# Fitting a minibinder to an arginine-rich surface

One arginine, the second in an unbroken run of four, sets the character of this site on a phosphonate metabolism protein from Micrococcales. Its charged tip can pair with an acid, while its long hydrocarbon stem offers a surface for nonpolar side chains.

The target sequence: MSRYAVYAVPGAGDGDAPEAVRLARAVDAWYTRDDVQDLTVDARRYGFHATLKAPFRLAAGRTEAELRQAADDFAAARNPVMIPRIRAAAIGGFRALLPYGEDPGLDSLAADVVRRFEEFRAPLGEADIRRRRPERLTQRQRELLERWGYPYVLDEFRFHLTLTDNVPAERAPEIDAALGEHFAEVAGADVPVTSIVISVEPEPGAAFRILSVHPFVPSPSLETA

The starting minibinder, 63 residues long: MSENQKRFIELIEEFVKRGGIMIAQDLEEAFDLYFQGLVKYLTPEQKKVAEEIMDVMDEFEWQ

Structure prediction before any mutation:
Amino acid sequence: MSRYAVYAVPGAGDGDAPEAVRLARAVDAWYTRDDVQDLTVDARRYGFHATLKAPFRLAAGRTEAELRQAADDFAAARNPVMIPRIRAAAIGGFRALLPYGEDPGLDSLAADVVRRFEEFRAPLGEADIRRRRPERLTQRQRELLERWGYPYVLDEFRFHLTLTDNVPAERAPEIDAALGEHFAEVAGADVPVTSIVISVEPEPGAAFRILSVHPFVPSPSLETA
Amino acid sequence: MSENQKRFIELIEEFVKRGGIMIAQDLEEAFDLYFQGLVKYLTPEQKKVAEEIMDVMDEFEWQ
Repeated sequence: MSRYAVYAVPGAGDGDAPEAVRLARAVDAWYTRDDVQDLTVDARRYGFHATLKAPFRLAAGRTEAELRQAADDFAAARNPVMIPRIRAAAIGGFRALLPYGEDPGLDSLAADVVRRFEEFRAPLGEADIRRRRPERLTQRQRELLERWGYPYVLDEFRFHLTLTDNVPAERAPEIDAALGEHFAEVAGADVPVTSIVISVEPEPGAAFRILSVHPFVPSPSLETA
Repeated sequence: MSENQKRFIELIEEFVKRGGIMIAQDLEEAFDLYFQGLVKYLTPEQKKVAEEIMDVMDEFEWQ
């Protein structure tokens, strides 16, 4: 059974800003490095992305066509947001590009996506809930898991663009040095998010692929030149 | 020892052999075996590794 996700993917849209295109190219080069293949297996299976709404099965009576139309409608009411001053950092064992400081525009976008697309999400099964380990979550995270099917949404959301799988502690100095060197030319950039992306996992364990890109309404400041 | 117990021990040993690298499919399988209560049949050393695998699964947020 297919799963769908709502992602941000800098560089996925036609004519994306040069900063987004450069970032996407740097990440593609990172994923193809021979020296990190064993630490990017799952990252490459998902593809370059930031999660706005985590993978879900479609609710009964909902269709892929309706999902794509809702994404068009959502994007048509939006302007681009900025990822300020991106930097490589660790979230637990995995490495990602994170915004520098707080990013109210990114938090607002993610919250709106979670809420807008909830009608498309089928409820989690018991096994899916067990895998989230609710006994290790905070009370707030358990409430969010129950309501939205994922614990790290809304006030628990942290925007990030995934670069690695879990990196064992013994490998961390090597990988952090490689990330610093590899991403040096893009680090500190402000990168616009100009679309949302619907991605699909066609079968359990299969690679995610971009189903459709849904561009926001261009802002006059982003079109100037 | 059951096939599930053998498989759980195999995942634990592979995690150690790989220096703590485990792909999501294997993490999910190890979690399912852990949830079946098979941790009670492990040595103390194996239990420690199983808990490390569960910690990696708990930190798995990037999908």

Every structure and every effect on binding described here is computed, not measured in an experiment.

In the starting model, the binder's second and third helices meet the target's arginine run, R130 to R133. Binder D32 forms a salt bridge with target R131, and binder D58 does so with target R133 and nearby R136. The loop before the second helix rests on target L39, V41 and P168, while the binder's tail reaches target Y46, Y150 and Y152.

Each variant edits the working design, the best binder so far, and is compared with it.

## The second helix and the loop before it

The first variant, A to S at position 24 with F to R at position 35, scores about level with the start and is not kept. S24 retains the backbone hydrogen bond to target D42 and adds one from its hydroxyl. R35, however, puts a positive charge beside target R130, where phenylalanine had packed. A gain and a cost may be cancelling.

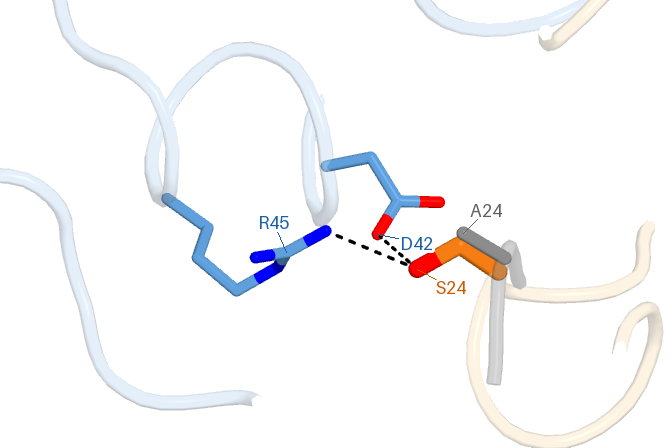
A to S at position 24, with the old side chain in gray, the new one in orange, and target D42 and R45 in blue. These views use one predicted model apiece and draw its polar contacts as dashes; a bond that most other predictions lack is treated as absent in the text.

Combining I to R at position 23 with D to R at position 32 is computed to be unfavorable. The edits remove the isoleucine resting on target V41 and the acid paired with target R131. The model cannot place this variant reliably, so repulsion from the arginine run is only a plausible cause.

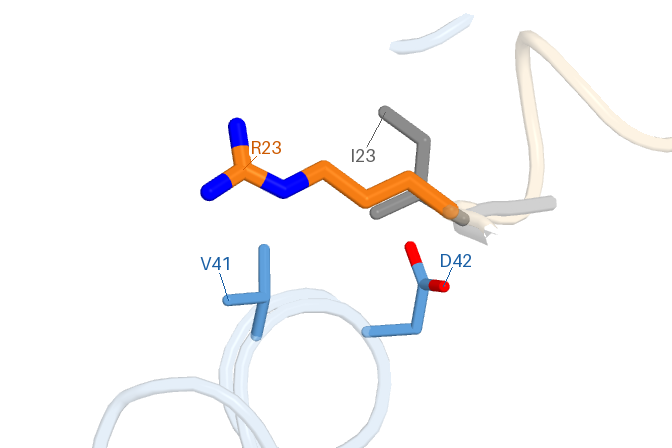
I to R at position 23, near target V41 and D42.

## The third helix

V to A at position 56 comes out behind in the prediction. Valine lies against target N166, and the alanine variant has no dependable bound structure. A lone methyl group may be too small to fill that space.

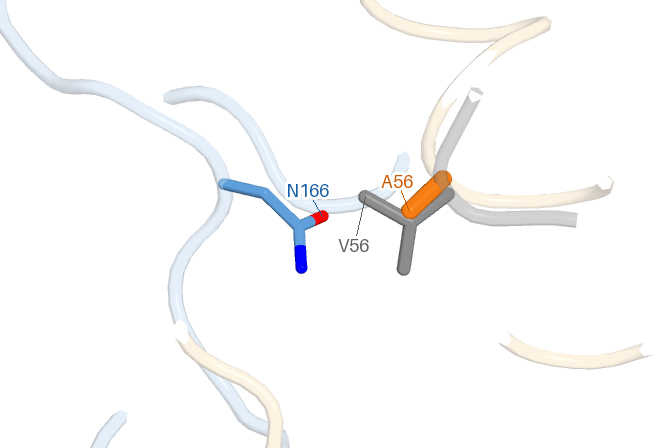
V to A at position 56, beside target N166.

W to M at position 62 scores far above the start, and this variant becomes the working design. Tryptophan only grazes target H160, whereas methionine settles against target Y152 and makes a backbone hydrogen bond to target Y150. Binder E61 gains contacts with target R131 and R132, while binder Q63 leaves target Y46 and T51. The slimmer, flexible side chain seems to let the whole tail reseat.

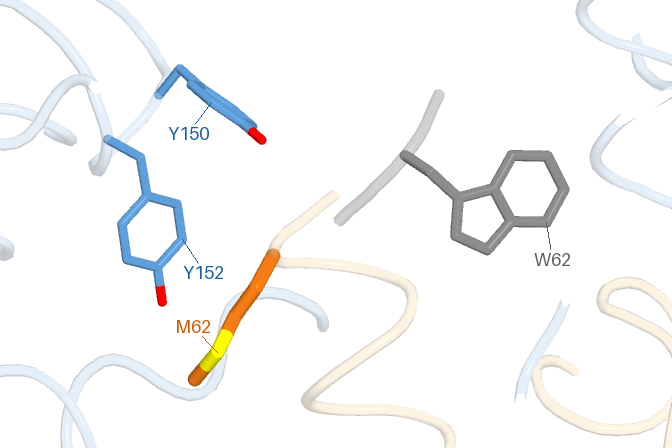
W to M at position 62 with target Y150 and Y152, the old binder overlaid on the new pose.

M to E at position 54 is computed to be strongly unfavorable. Glutamate turns a glancing contact with target R133 into a salt bridge, but binder F35 and D58 stop packing against that arginine, and binder M57 loses target R131. The new charge pair apparently costs more in surrounding packing than it returns.

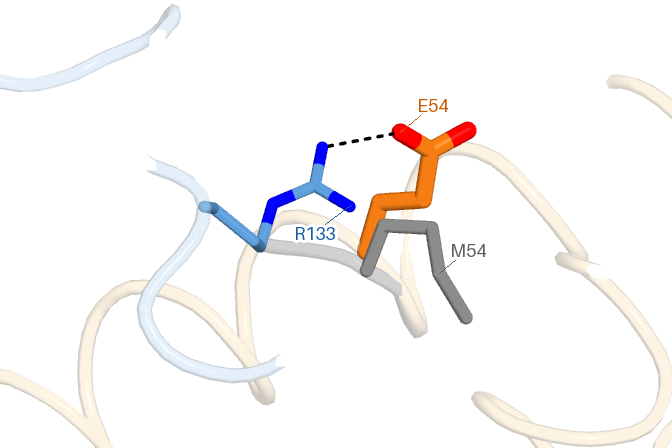
M to E at position 54, beside target R133.

With E to Y at position 61, the design falls far behind in the prediction. Glutamate lies along target R131 and holds target R132 through a salt bridge and a backbone hydrogen bond. Tyrosine cannot supply the charge, but without a trustworthy pose, the contacts do not settle why it fares so poorly in this sequence.

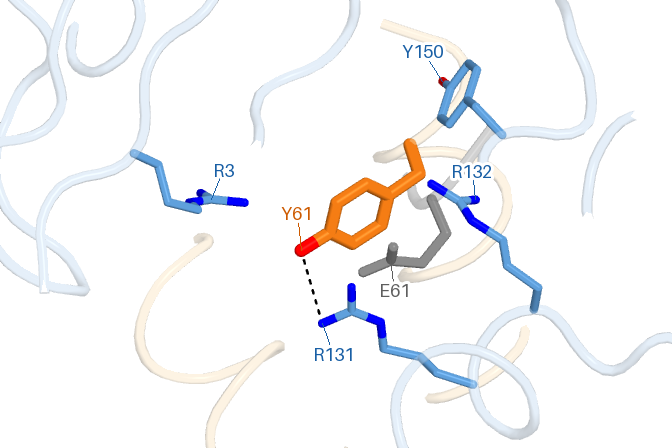
E to Y at position 61, among target R131, R132 and Y150.

E to L at position 59 plus E to R at position 61 scores far below the working design. Binder E59 normally sits against target G92 and F94 and hydrogen-bonds to the backbone of target G93, which leucine's side chain cannot do. R61 would also bring like charge toward target R132. No reliable pose emerges, and either edit could be responsible.

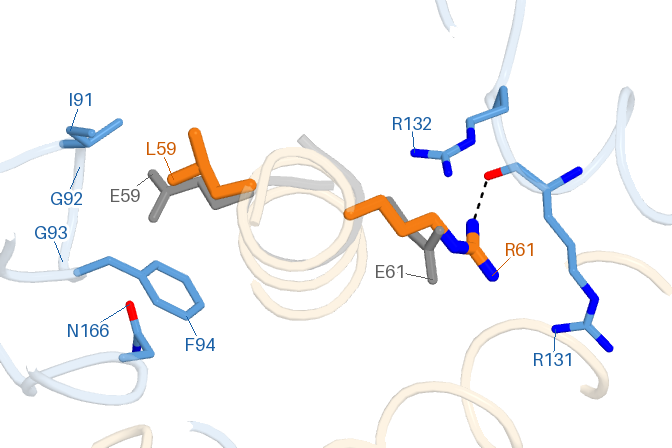
E to R at position 61 and E to L at position 59, with target G92, G93, F94, R131 and R132.

Pairing F to W at position 31 with E to Q at position 59 is computed to be highly unfavorable. W31 still lies against target R130, R131 and R133, and Q59 keeps glutamate's contacts with target G92, G93 and F94. Extra bulk or lost charge may matter, but the contacts do not explain the drop.

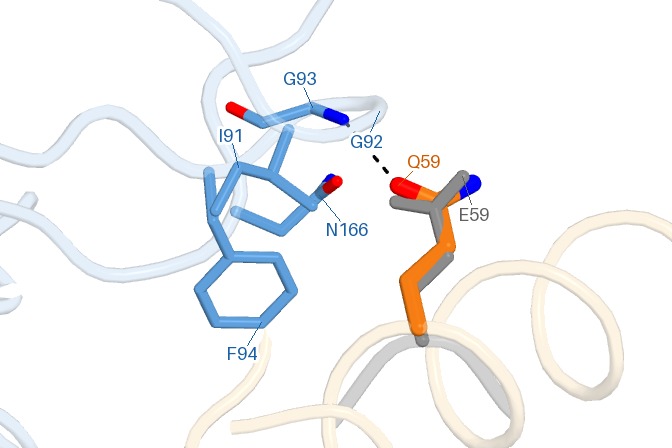
E to Q at position 59, by target I91 through F94 and N166.

G to L at position 19 with V to S at position 56 comes out far behind in the prediction. Glycine only brushes target P168 and E170, and the variant's placement is uncertain. Leucine may crowd the loop, while serine, like alanine earlier, removes nonpolar bulk facing target N166.

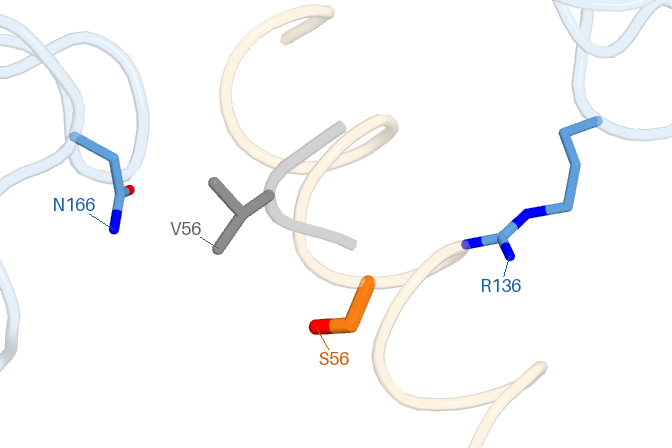
V to S at position 56 with target R136 and N166, the variant overlaid on the earlier design's pose.

D to L at position 58 scores far below the working design. Aspartate forms salt bridges with target R133 and R136, and the leucine variant yields no convincing complex. A neutral side chain probably leaves those neighboring positive charges without an important partner.

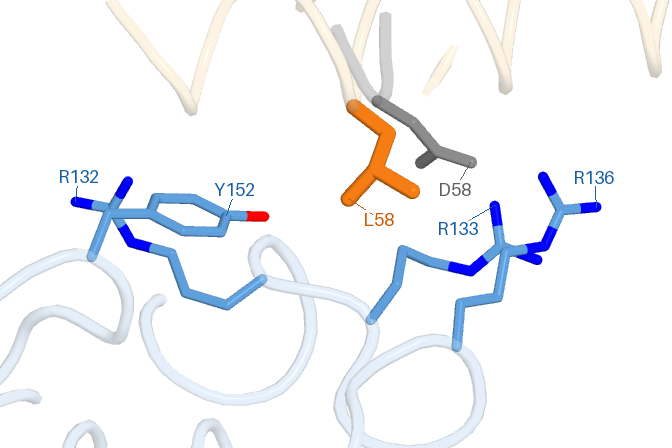
D to L at position 58, with target R132, R133, R136 and Y152.

## The target's D38 to Y46 stretch

F to I at position 60 together with Q to I at position 63 is computed to be unfavorable. F60 nestles against target Y46 and F94, whereas I60 hardly reaches F94. I63 touches both rings but gives up glutamine's hydrogen bond to target H160, and binder M62 loses its backbone bond to target Y150. The replacement packing seems not to cover these losses.

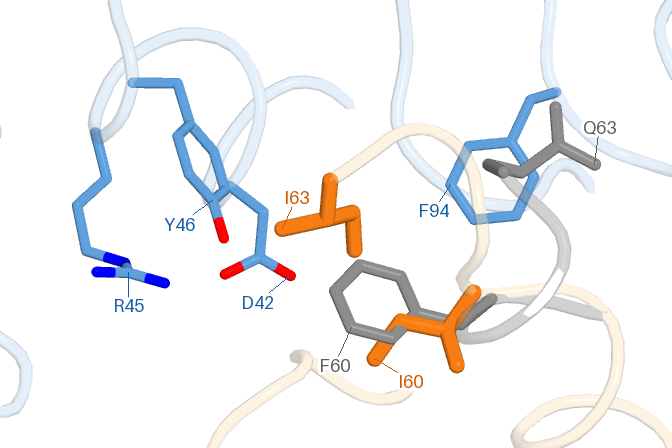
Q to I at position 63 and F to I at position 60 near target Y46 and F94, the old binder overlaid on the new pose.

The variant with I to E at position 21 and F to S at position 31 comes out behind in the prediction. E21 stays against target L39 and P168 and gains a salt bridge to target R171, but sits near the like charge of target D38. S31 only skims target R131, where phenylalanine had covered much of the arginine run. Repulsion and lost packing could both contribute.

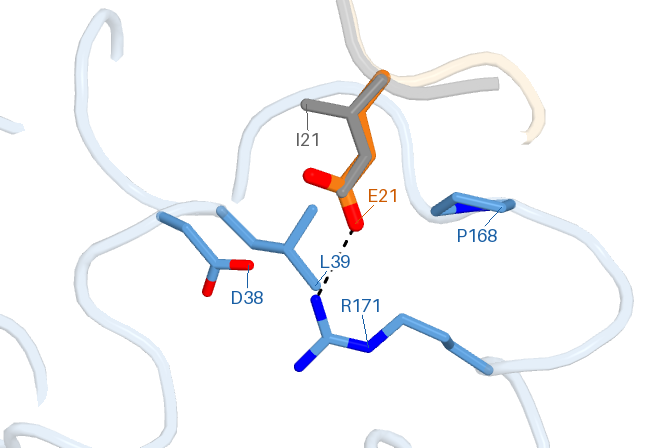
I to E at position 21, among target D38, L39, P168 and R171.

A to Q at position 24 is computed to be favorable and is carried forward. The backbone hydrogen bond to target D42 remains, while the longer side chain hydrogen-bonds to target R45 and Y46 and rests against the tyrosine. Glutamine's reach, with an amide that can both donate and accept, probably accounts for the gain.

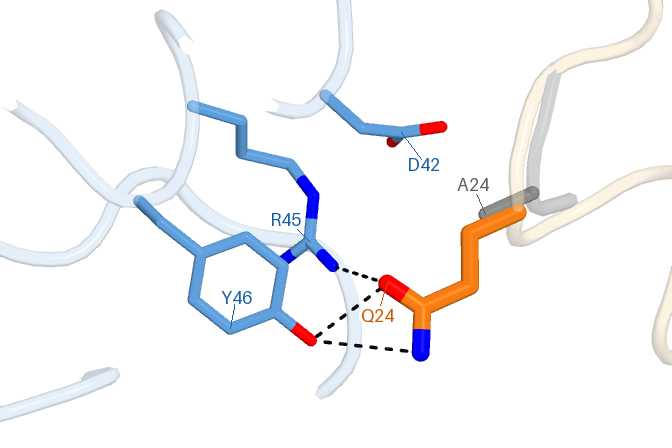
A to Q at position 24, with target D42, R45 and Y46.

F to K at position 60 scores far below this new working design. Lysine forms a salt bridge with target D42 and still touches target F94, but neither it nor binder Q24 now packs against target Y46. As at position 54, a new charge pair appears to be a poor trade for packing.

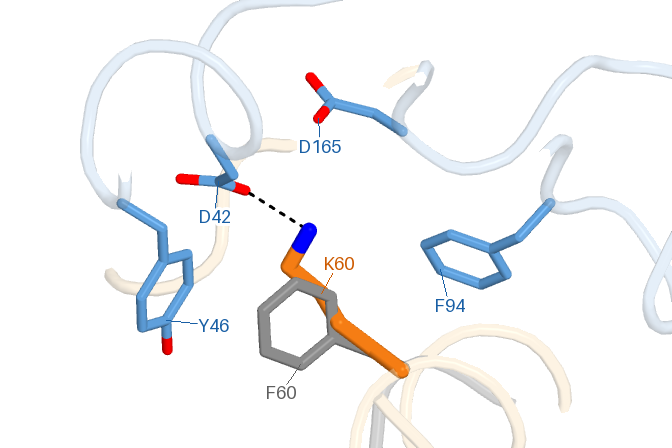
F to K at position 60, with target D42, Y46 and F94.

I to R at position 21 and M to W at position 62 together land far behind in the prediction. R21 keeps isoleucine's contacts with target D38, L39 and P168. Tryptophan lies against target D42 and F94 rather than Y152, and binder Q63 loses its contacts with target F94 and Y150. This fits the earlier preference for methionine, though R21 may share the blame.

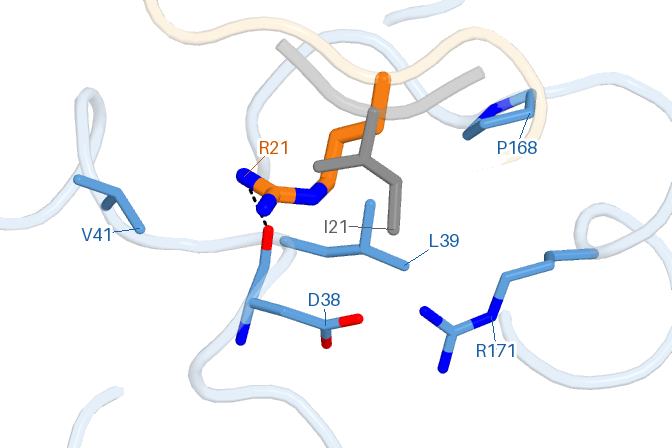
I to R at position 21, among target D38, L39, P168 and R171.

G to S at position 20 with Q to K at position 24 is computed to be unfavorable. Serine makes fuller contact with target P168 than glycine does. Lysine keeps the hydrogen bonds to target D42 and Y46, but loses the packing against Y46 and the bond to target R45. Its positive tip probably suits that arginine poorly, although the edits are not tested separately.

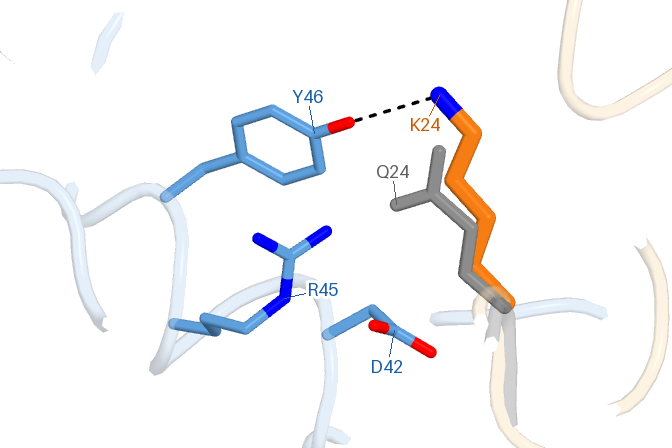
Q to K at position 24, with target D42, R45 and Y46.

## Between the arginine run and target Y150

I to V at position 23 combined with E to Y at position 61 comes out ahead in the prediction, and both edits join the working design. Valine preserves the contact with target V41. Tyrosine gives up the salt bridge to target R132, lies against target R131 and R132, and makes a hydrogen bond involving the backbone with target Y150. Binder M54 and M57 also gain contacts with target R133.

The same tyrosine edit scored far below the working design when made alone, before Q24 and V23 were present. Its effect appears to depend on the surrounding sequence, and neither edit here can take sole credit.

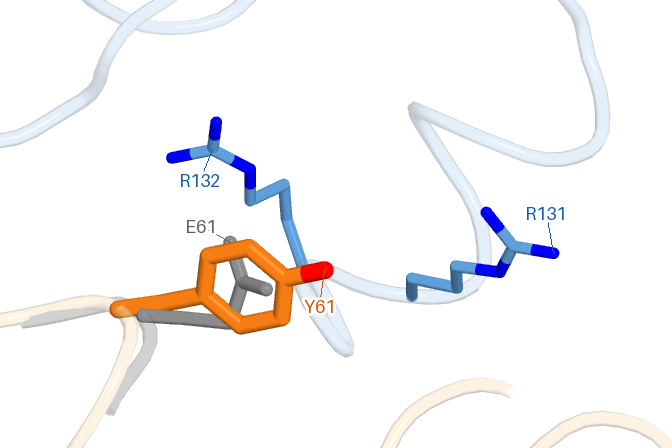
E to Y at position 61, beside target R131 and R132.

Y to F at position 61 scores below the working design. The ring still lies against target R131 and R132, but the hydrogen bond to target Y150 disappears, as does the salt bridge from binder E28 to target R131. Since only a hydroxyl is removed, that group may help hold this region in place.

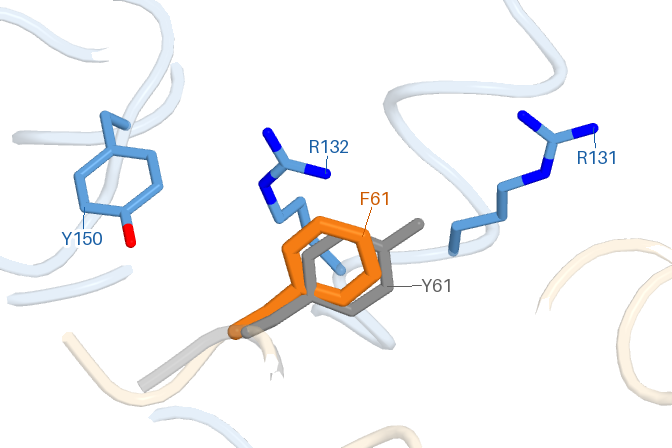
Y to F at position 61, with target R131, R132 and Y150.

## The whole interface

The best design of the series carries I to V at position 23, A to Q at position 24, E to Y at position 61 and W to M at position 62. It scores far above the start, and its interface is predicted with confidence.

Its sequence: MSENQKRFIELIEEFVKRGGIMVQQDLEEAFDLYFQGLVKYLTPEQKKVAEEIMDVMDEFYMQ

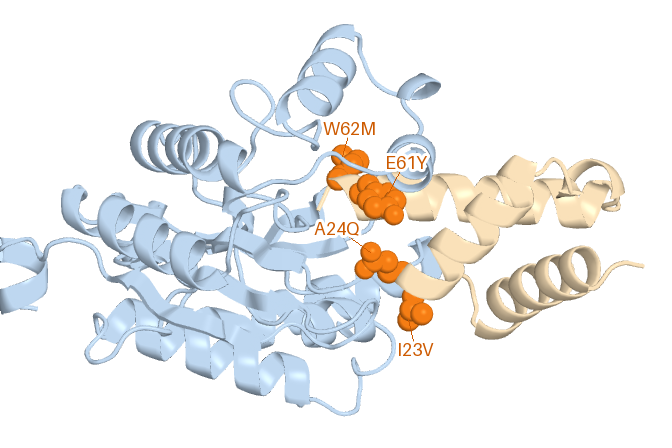
The final complex, with the target in pale blue, the binder in pale orange and side chains that differ from the start as orange spheres.

Along the target's arginines, the predictions favor a mixture of acids and packing groups: binder D32 and D58 pair with the charges, while F31 and M57 supply nonpolar surface. Position 61 does better as tyrosine than as phenylalanine in the final sequence, though glutamate is preferred to tyrosine in an earlier one.

Elsewhere, they favor glutamine at position 24 for target R45 and Y46, phenylalanine at 60 for target Y46, and flexible methionine at 62 for target Y152. The best design also keeps glutamate at 59 by the backbone of target G93, and branched nonpolar residues at 21, 23 and 56.

The predictions argue against positive charges facing the arginines, smaller side chains at 56, tryptophan at 62, and new salt bridges that come at the expense of existing packing.